Nanobody mutations at the interface with a nuclear transport factor 2 family protein

The target was a nuclear transport factor 2 family protein from Actinomycetes.

Target sequence: MSTPATVLTPSTESASEALRSLYTALAAGDVAGVTARLHPDVVVVEPHELPYGGIHQGRDAFLHNVLGVMMSHAAVTLETFELYEGADGATGVLHGTLTAHTSGEQLPLHMVEVHRITDGRSTRMEIYLENPAALAAFYRRNPAPASA

Starting nanobody, numbered sequentially along the chain: QVQLVESGGGLVQAGDSLRLSCAASGRTDGIYAMAWFRQAPGKEREFVAAIQWFGDSTYYADSVRGRFTISKDNAKNTVNLRMNSLKSEDTAIYYCAAVERLGVDLGAPPSVYDYWGQGTQVTVSS

All structures and binding outcomes here were predicted by computation, and none was measured.

Mutant 1. Q52R and W53I in CDR2 were combined with L102F and G103S in CDR3. Q52 had hydrogen-bonded to the backbone of target G68, while L102 lay against target G29, V31 and M71. W53 and G103 had made little contact. The mutant ranked worse than the starting design and had no reliable pose, leaving the cause unresolved.

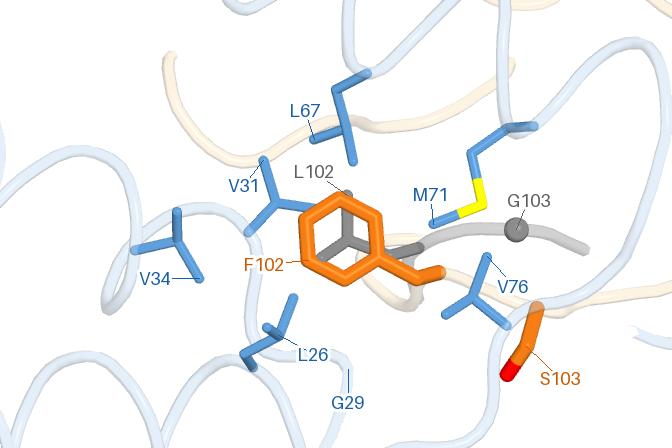
L102F and G103S near target L26, G29, V31 and M71, with old side chains gray, new ones orange and target residues blue. Here and below, any dashes link polar atoms that lie close in one sampled model; some don't hold up in repeat predictions, and the text doesn't count them.

Mutant 2. Q52Y and L102F placed aromatic rings at the positions that had met target G68 and target G29, V31 and M71, respectively. The pair scored far below the start, with no dependable pose. Tyrosine may have been unable to reproduce glutamine's hydrogen bond, although neither mutation was tested alone.

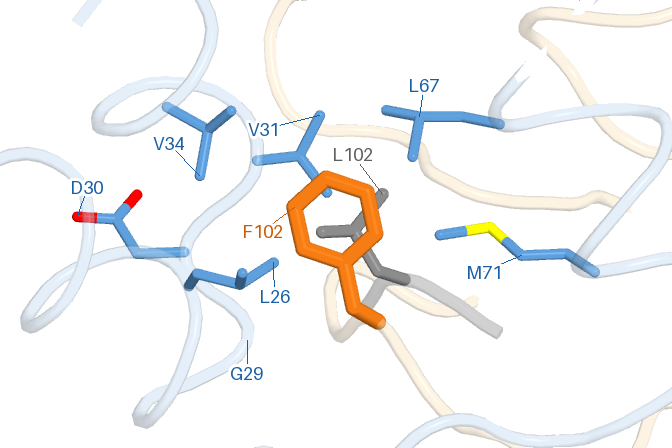
L102F near target L26, V31, L67 and M71.

Mutant 3. G30S added a small side chain in CDR1, where glycine had grazed target V31 and A32. It ranked level with the start and was not kept. Serine touched the same residues just as lightly, suggesting a peripheral position.

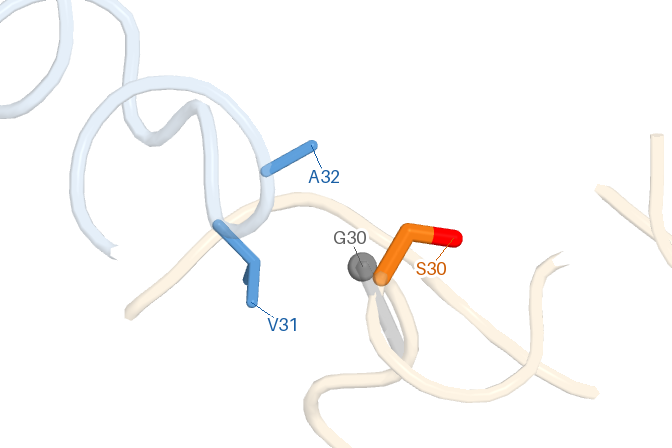
G30S beside target V31 and A32.

Mutant 4. I31W, G55N and T58Y altered residues at the fringe of the interface, and L102D replaced the leucine against target V31 and M71. This mutant ranked far worse than the start and could not be placed with confidence. Burying a carboxylate against nonpolar side chains is costly, making D102 a plausible contributor.

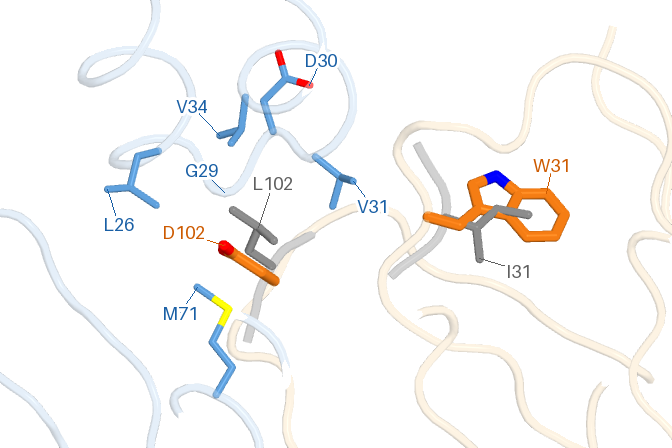
L102D and I31W laid onto the earlier pose, near target G29, V31 and M71.

Mutant 5. T58I changed a CDR2 threonine that had brushed the target's tail, P145 to A148. It scored on a par with the start and was set aside. Isoleucine settled against target A148, but a contact with a probably mobile tail seemed to be worth little.

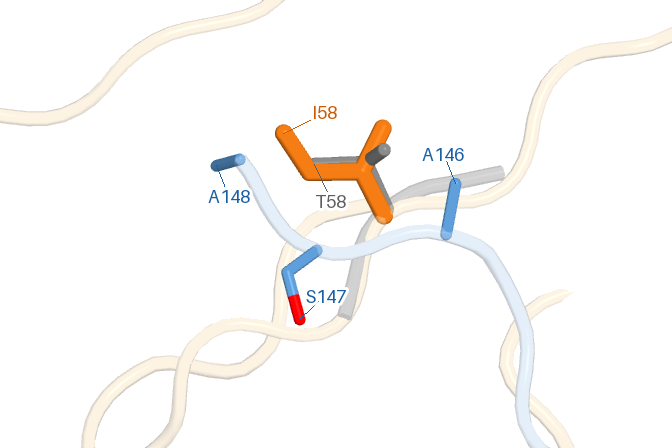
T58I beside target A146, S147 and A148.

Mutant 6. F54T removed a CDR2 ring resting on target V31 and L63, while V104N changed a CDR3 residue just within reach of target H101. The result fell far below the start, and no convincing pose emerged. Threonine probably covered too little of the nonpolar patch, though V104N may have contributed.

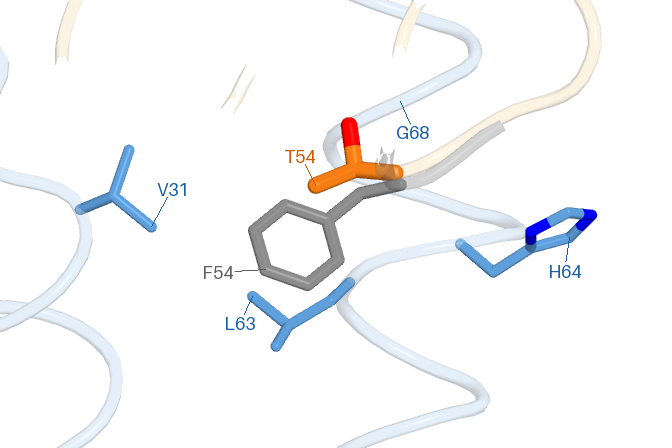
F54T laid onto the earlier pose, near target V31, L63 and H64.

Mutant 7. G55N accompanied E100K, G103D and D105E in CDR3. Of the original residues, only D105 had made substantial contact, with target H101. The combination ranked far worse than the start and left the pose uncertain. Replacing two glycines and redistributing charge could each have disturbed the loops.

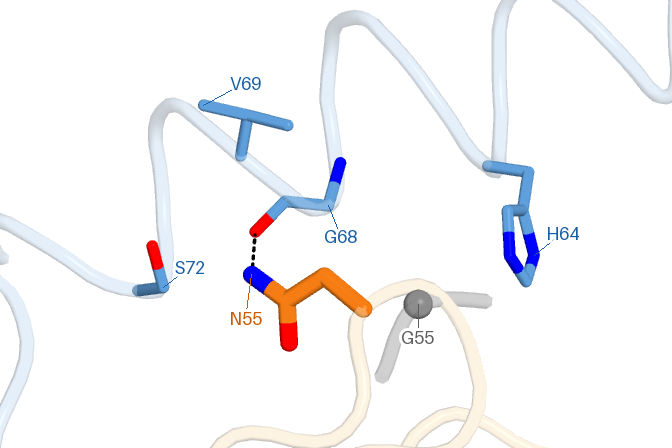
G55N near target H64, G68 and S72.

Mutant 8. G103V alone replaced the glycine that had skimmed target M71, A75 and H101. It scored far below the start, without a trustworthy pose. Glycine permits tight approaches and backbone angles that branched valine does not, and CDR3 may have needed either.

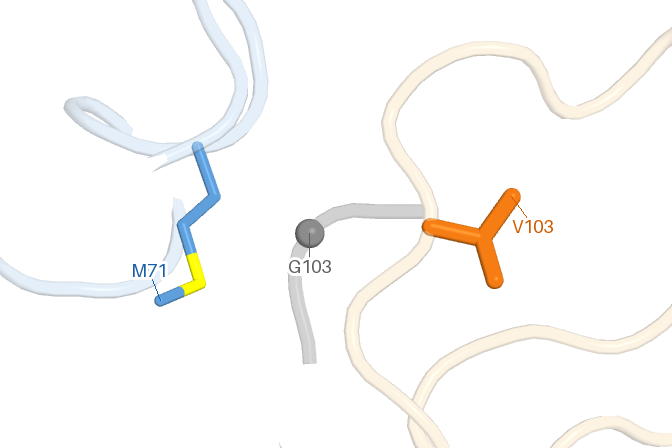
G103V laid onto the earlier pose, beside target M71.

Mutant 9. G55V made the same exchange in CDR2, where glycine had lightly touched target H64. The mutant ranked far worse than the start and had no settled pose. The likely cause was crowding against the target helix or strain in the loop, which might also explain the mutants containing G55N.

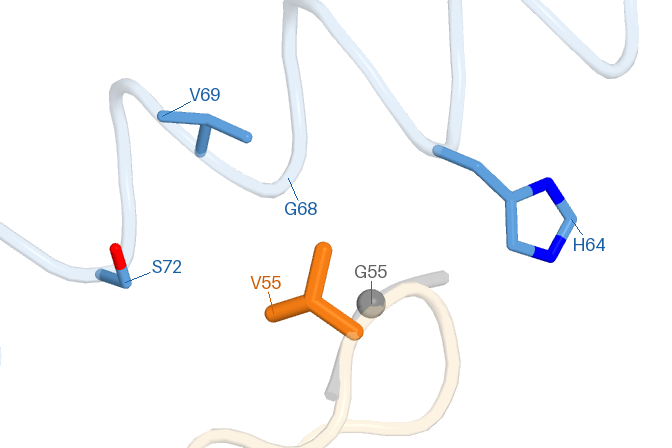
G55V near target H64, G68, V69 and S72.

Mutant 10. Y32R replaced the CDR1 ring lying on target M71, and G103L enlarged the glycine near that same methionine. Together they scored far below the start, with no credible pose. Bulk at position 103 was again suspect, as was a charge beside a nonpolar surface.

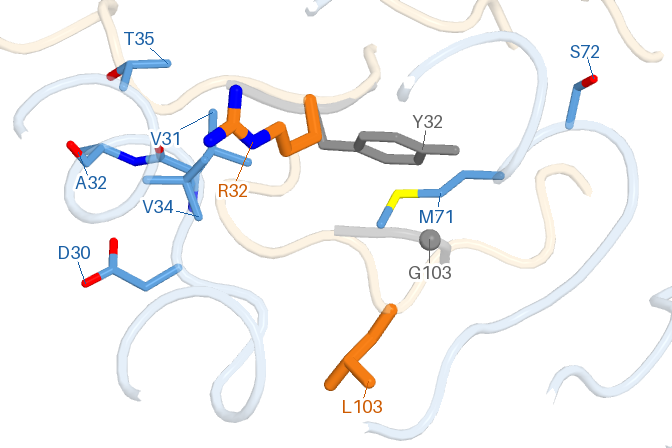
Y32R and G103L laid onto the earlier pose, near target V31, M71 and S72.

Mutant 11. Y32F, Q52F, G103S and D105P changed residues that had touched target M71, G68 and H101. The mutant ranked far worse than the start, and its placement was unreliable. Phenylalanine could not supply the hydrogen bond of Q52, and proline may have distorted CDR3, but their effects were inseparable from the others.

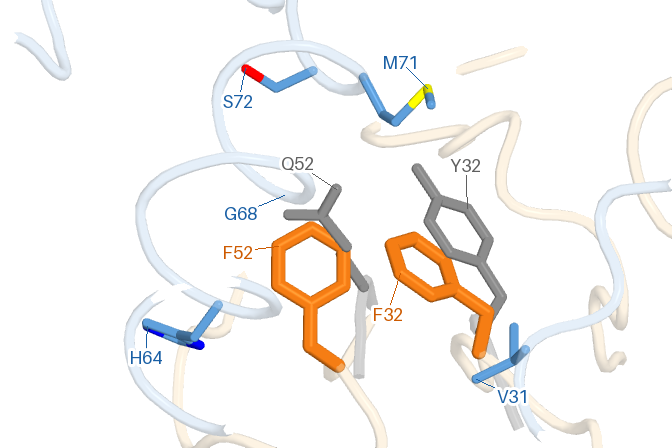
Q52F and Y32F near target V31, G68 and M71.

Mutant 12. D29L changed a CDR1 aspartate on the edge of target V31 and A32, alongside G55N near target H64. The pair scored far below the start and gave no firm pose. Given the result for G55V, losing that glycine was the likelier cause.

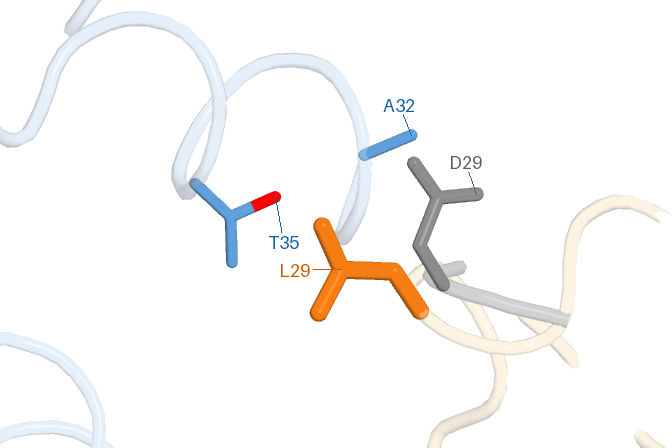
D29L laid onto the earlier pose, near target A32 and T35.

Mutant 13. Y32F removed the hydroxyl from the ring on target M71, and R101G removed a CDR3 side chain that had scarcely reached target G29. This mutant ranked far worse than the start, with its pose in doubt. The earlier contacts did not explain this, although glycine might have loosened CDR3.

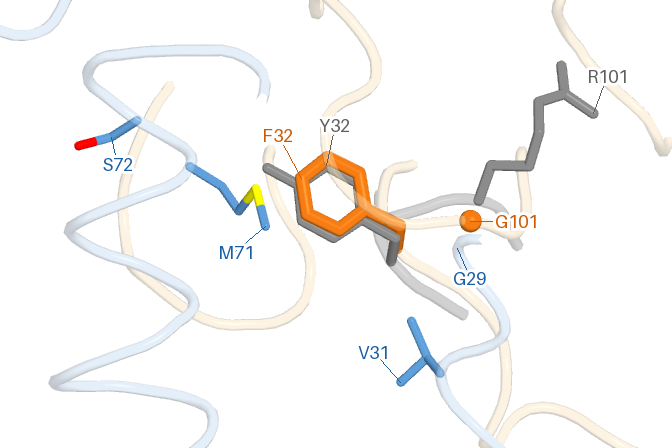
Y32F and R101G near target G29, V31 and M71.

Mutant 14. Y32A cut the tyrosine on target M71 back to a methyl group. It scored above the start and became the current lead. Alanine only grazed target V31, and binder F54 gained contact with target H64. Meanwhile, binder Q52 lost its hold on target G68, and binder D105 left target H101. These contacts gave no clear explanation, but removing tyrosine may have let the loops settle differently.

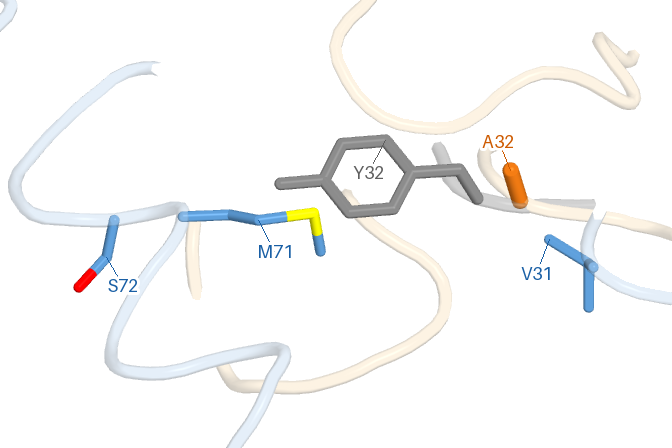
Y32A near target V31, M71 and S72.

Mutant 15. D29R, G55N, E100Q and G103S were added to the current lead. The backbone of G55 had hydrogen-bonded to target H64, while the other three had made only glancing contacts. The mutant ranked far worse than the lead and lacked a reliable pose. Both glycines had proved sensitive individually, so their replacement was a likely cause.

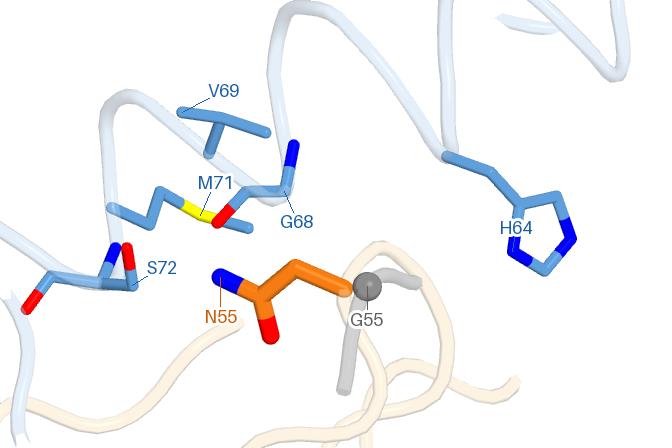
G55N laid onto the earlier pose, near target H64, G68 and S72.

Mutant 16. A32F, S57G, E100K and L102F were introduced together. L102 had rested on target G29, V31 and M71, and the other three had been marginal contacts. The mutant scored above the current lead and replaced it. F102 kept the backbone hydrogen bond to target G29 and extended the leucine's contacts to target L26, V34 and L67. F32 lay on target V31 and M71, while G57 and K100 stayed peripheral. Binder Q52 now hydrogen-bonded to the backbones of target G68 and S72. Fuller coverage of the nonpolar patch probably helped, though no single mutation could be credited. F32, K100 and F102 had all appeared in poorer mutants, so their value may have depended on the accompanying residues.

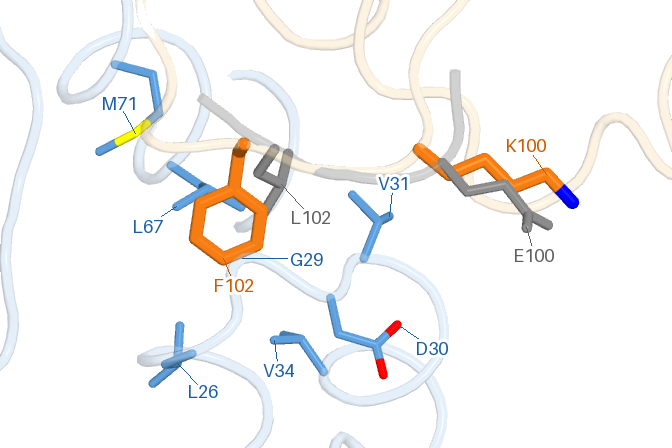
L102F and E100K near target L26, G29, V31, L67 and M71.

Mutant 17. Q52H, F54T, F102K and V104H replaced the glutamine bonded to target G68 and S72, two rings on the nonpolar patch, and a valine near target H101. The mutant ranked far worse than the current lead, with no dependable pose. It probably sacrificed too much hydrophobic contact while bringing a charge to the patch.

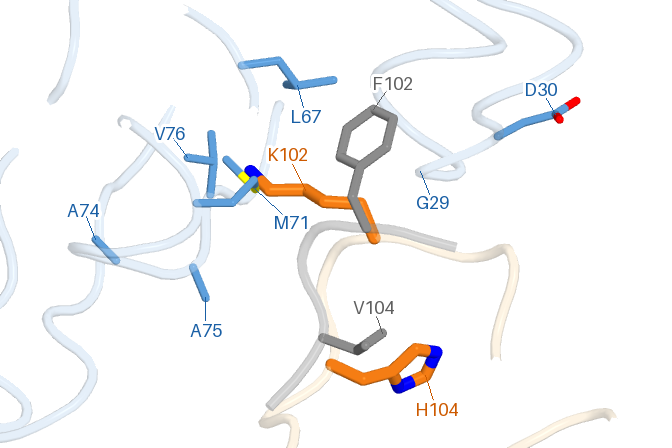
F102K and V104H laid onto the earlier pose, near target G29, L67 and M71.

Mutant 18. W53Q and Y59F both lay in CDR2. W53 had brushed target H64, while Y59 had touched target P145 and hydrogen-bonded to the backbone of target M71. The pair scored above the current lead and was kept. Q53 remained a light contact, and F59 gave up the hydrogen bond but lay against target H101 and P145. A better-seated ring or removal of a little-used tryptophan could have accounted for the gain.

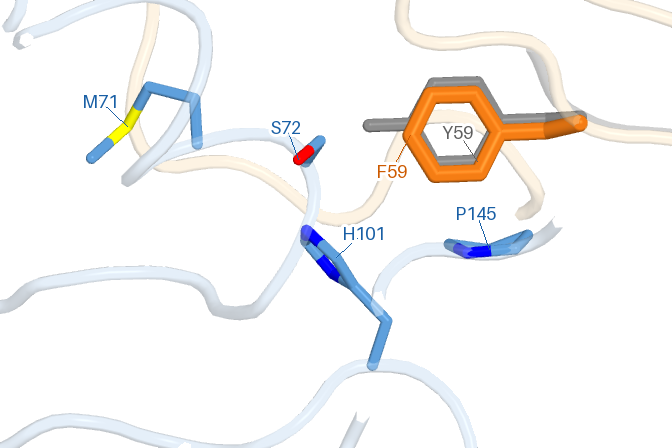
Y59F near target M71, S72, H101 and P145.

Mutant 18 was the best design overall, ranking far better than the start with a confidently predicted interface. It carried Y32F, W53Q, S57G, Y59F, E100K and L102F.

Final sequence: QVQLVESGGGLVQAGDSLRLSCAASGRTDGIFAMAWFRQAPGKEREFVAAIQQFGDGTFYADSVRGRFTISKDNAKNTVNLRMNSLKSEDTAIYYCAAVKRFGVDLGAPPSVYDYWGQGTQVTVSS

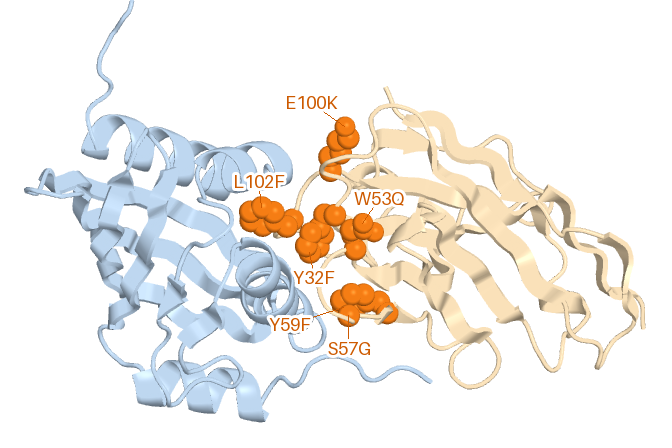
The final complex, with the target pale blue, the binder pale orange and side chains that differ from the start as orange spheres.

The predictions favored a binder that covered the target's nonpolar helical surface, formed by L26, V31, V34, L63, L67 and M71. Phenylalanines at binder positions 102, 54 and 32 supplied this cover, although position 32 also accepted alanine. Hydrogen bonds appeared to set the alignment, from binder Q52 to the backbones of target G68 and S72, from the binder G55 backbone to target H64, and between the backbones of binder F102 and target G29. Binder F59 and Y60 added aromatic contacts with target H101 and the tail.

The predictions argued most directly against replacing binder G55 or G103, where valine alone was enough to lose the pose. Replacements of Q52, threonine at 54 and charged residues at 102 were also disfavored, though only in combinations. Small changes at binder positions 30 and 58 offered no predicted benefit.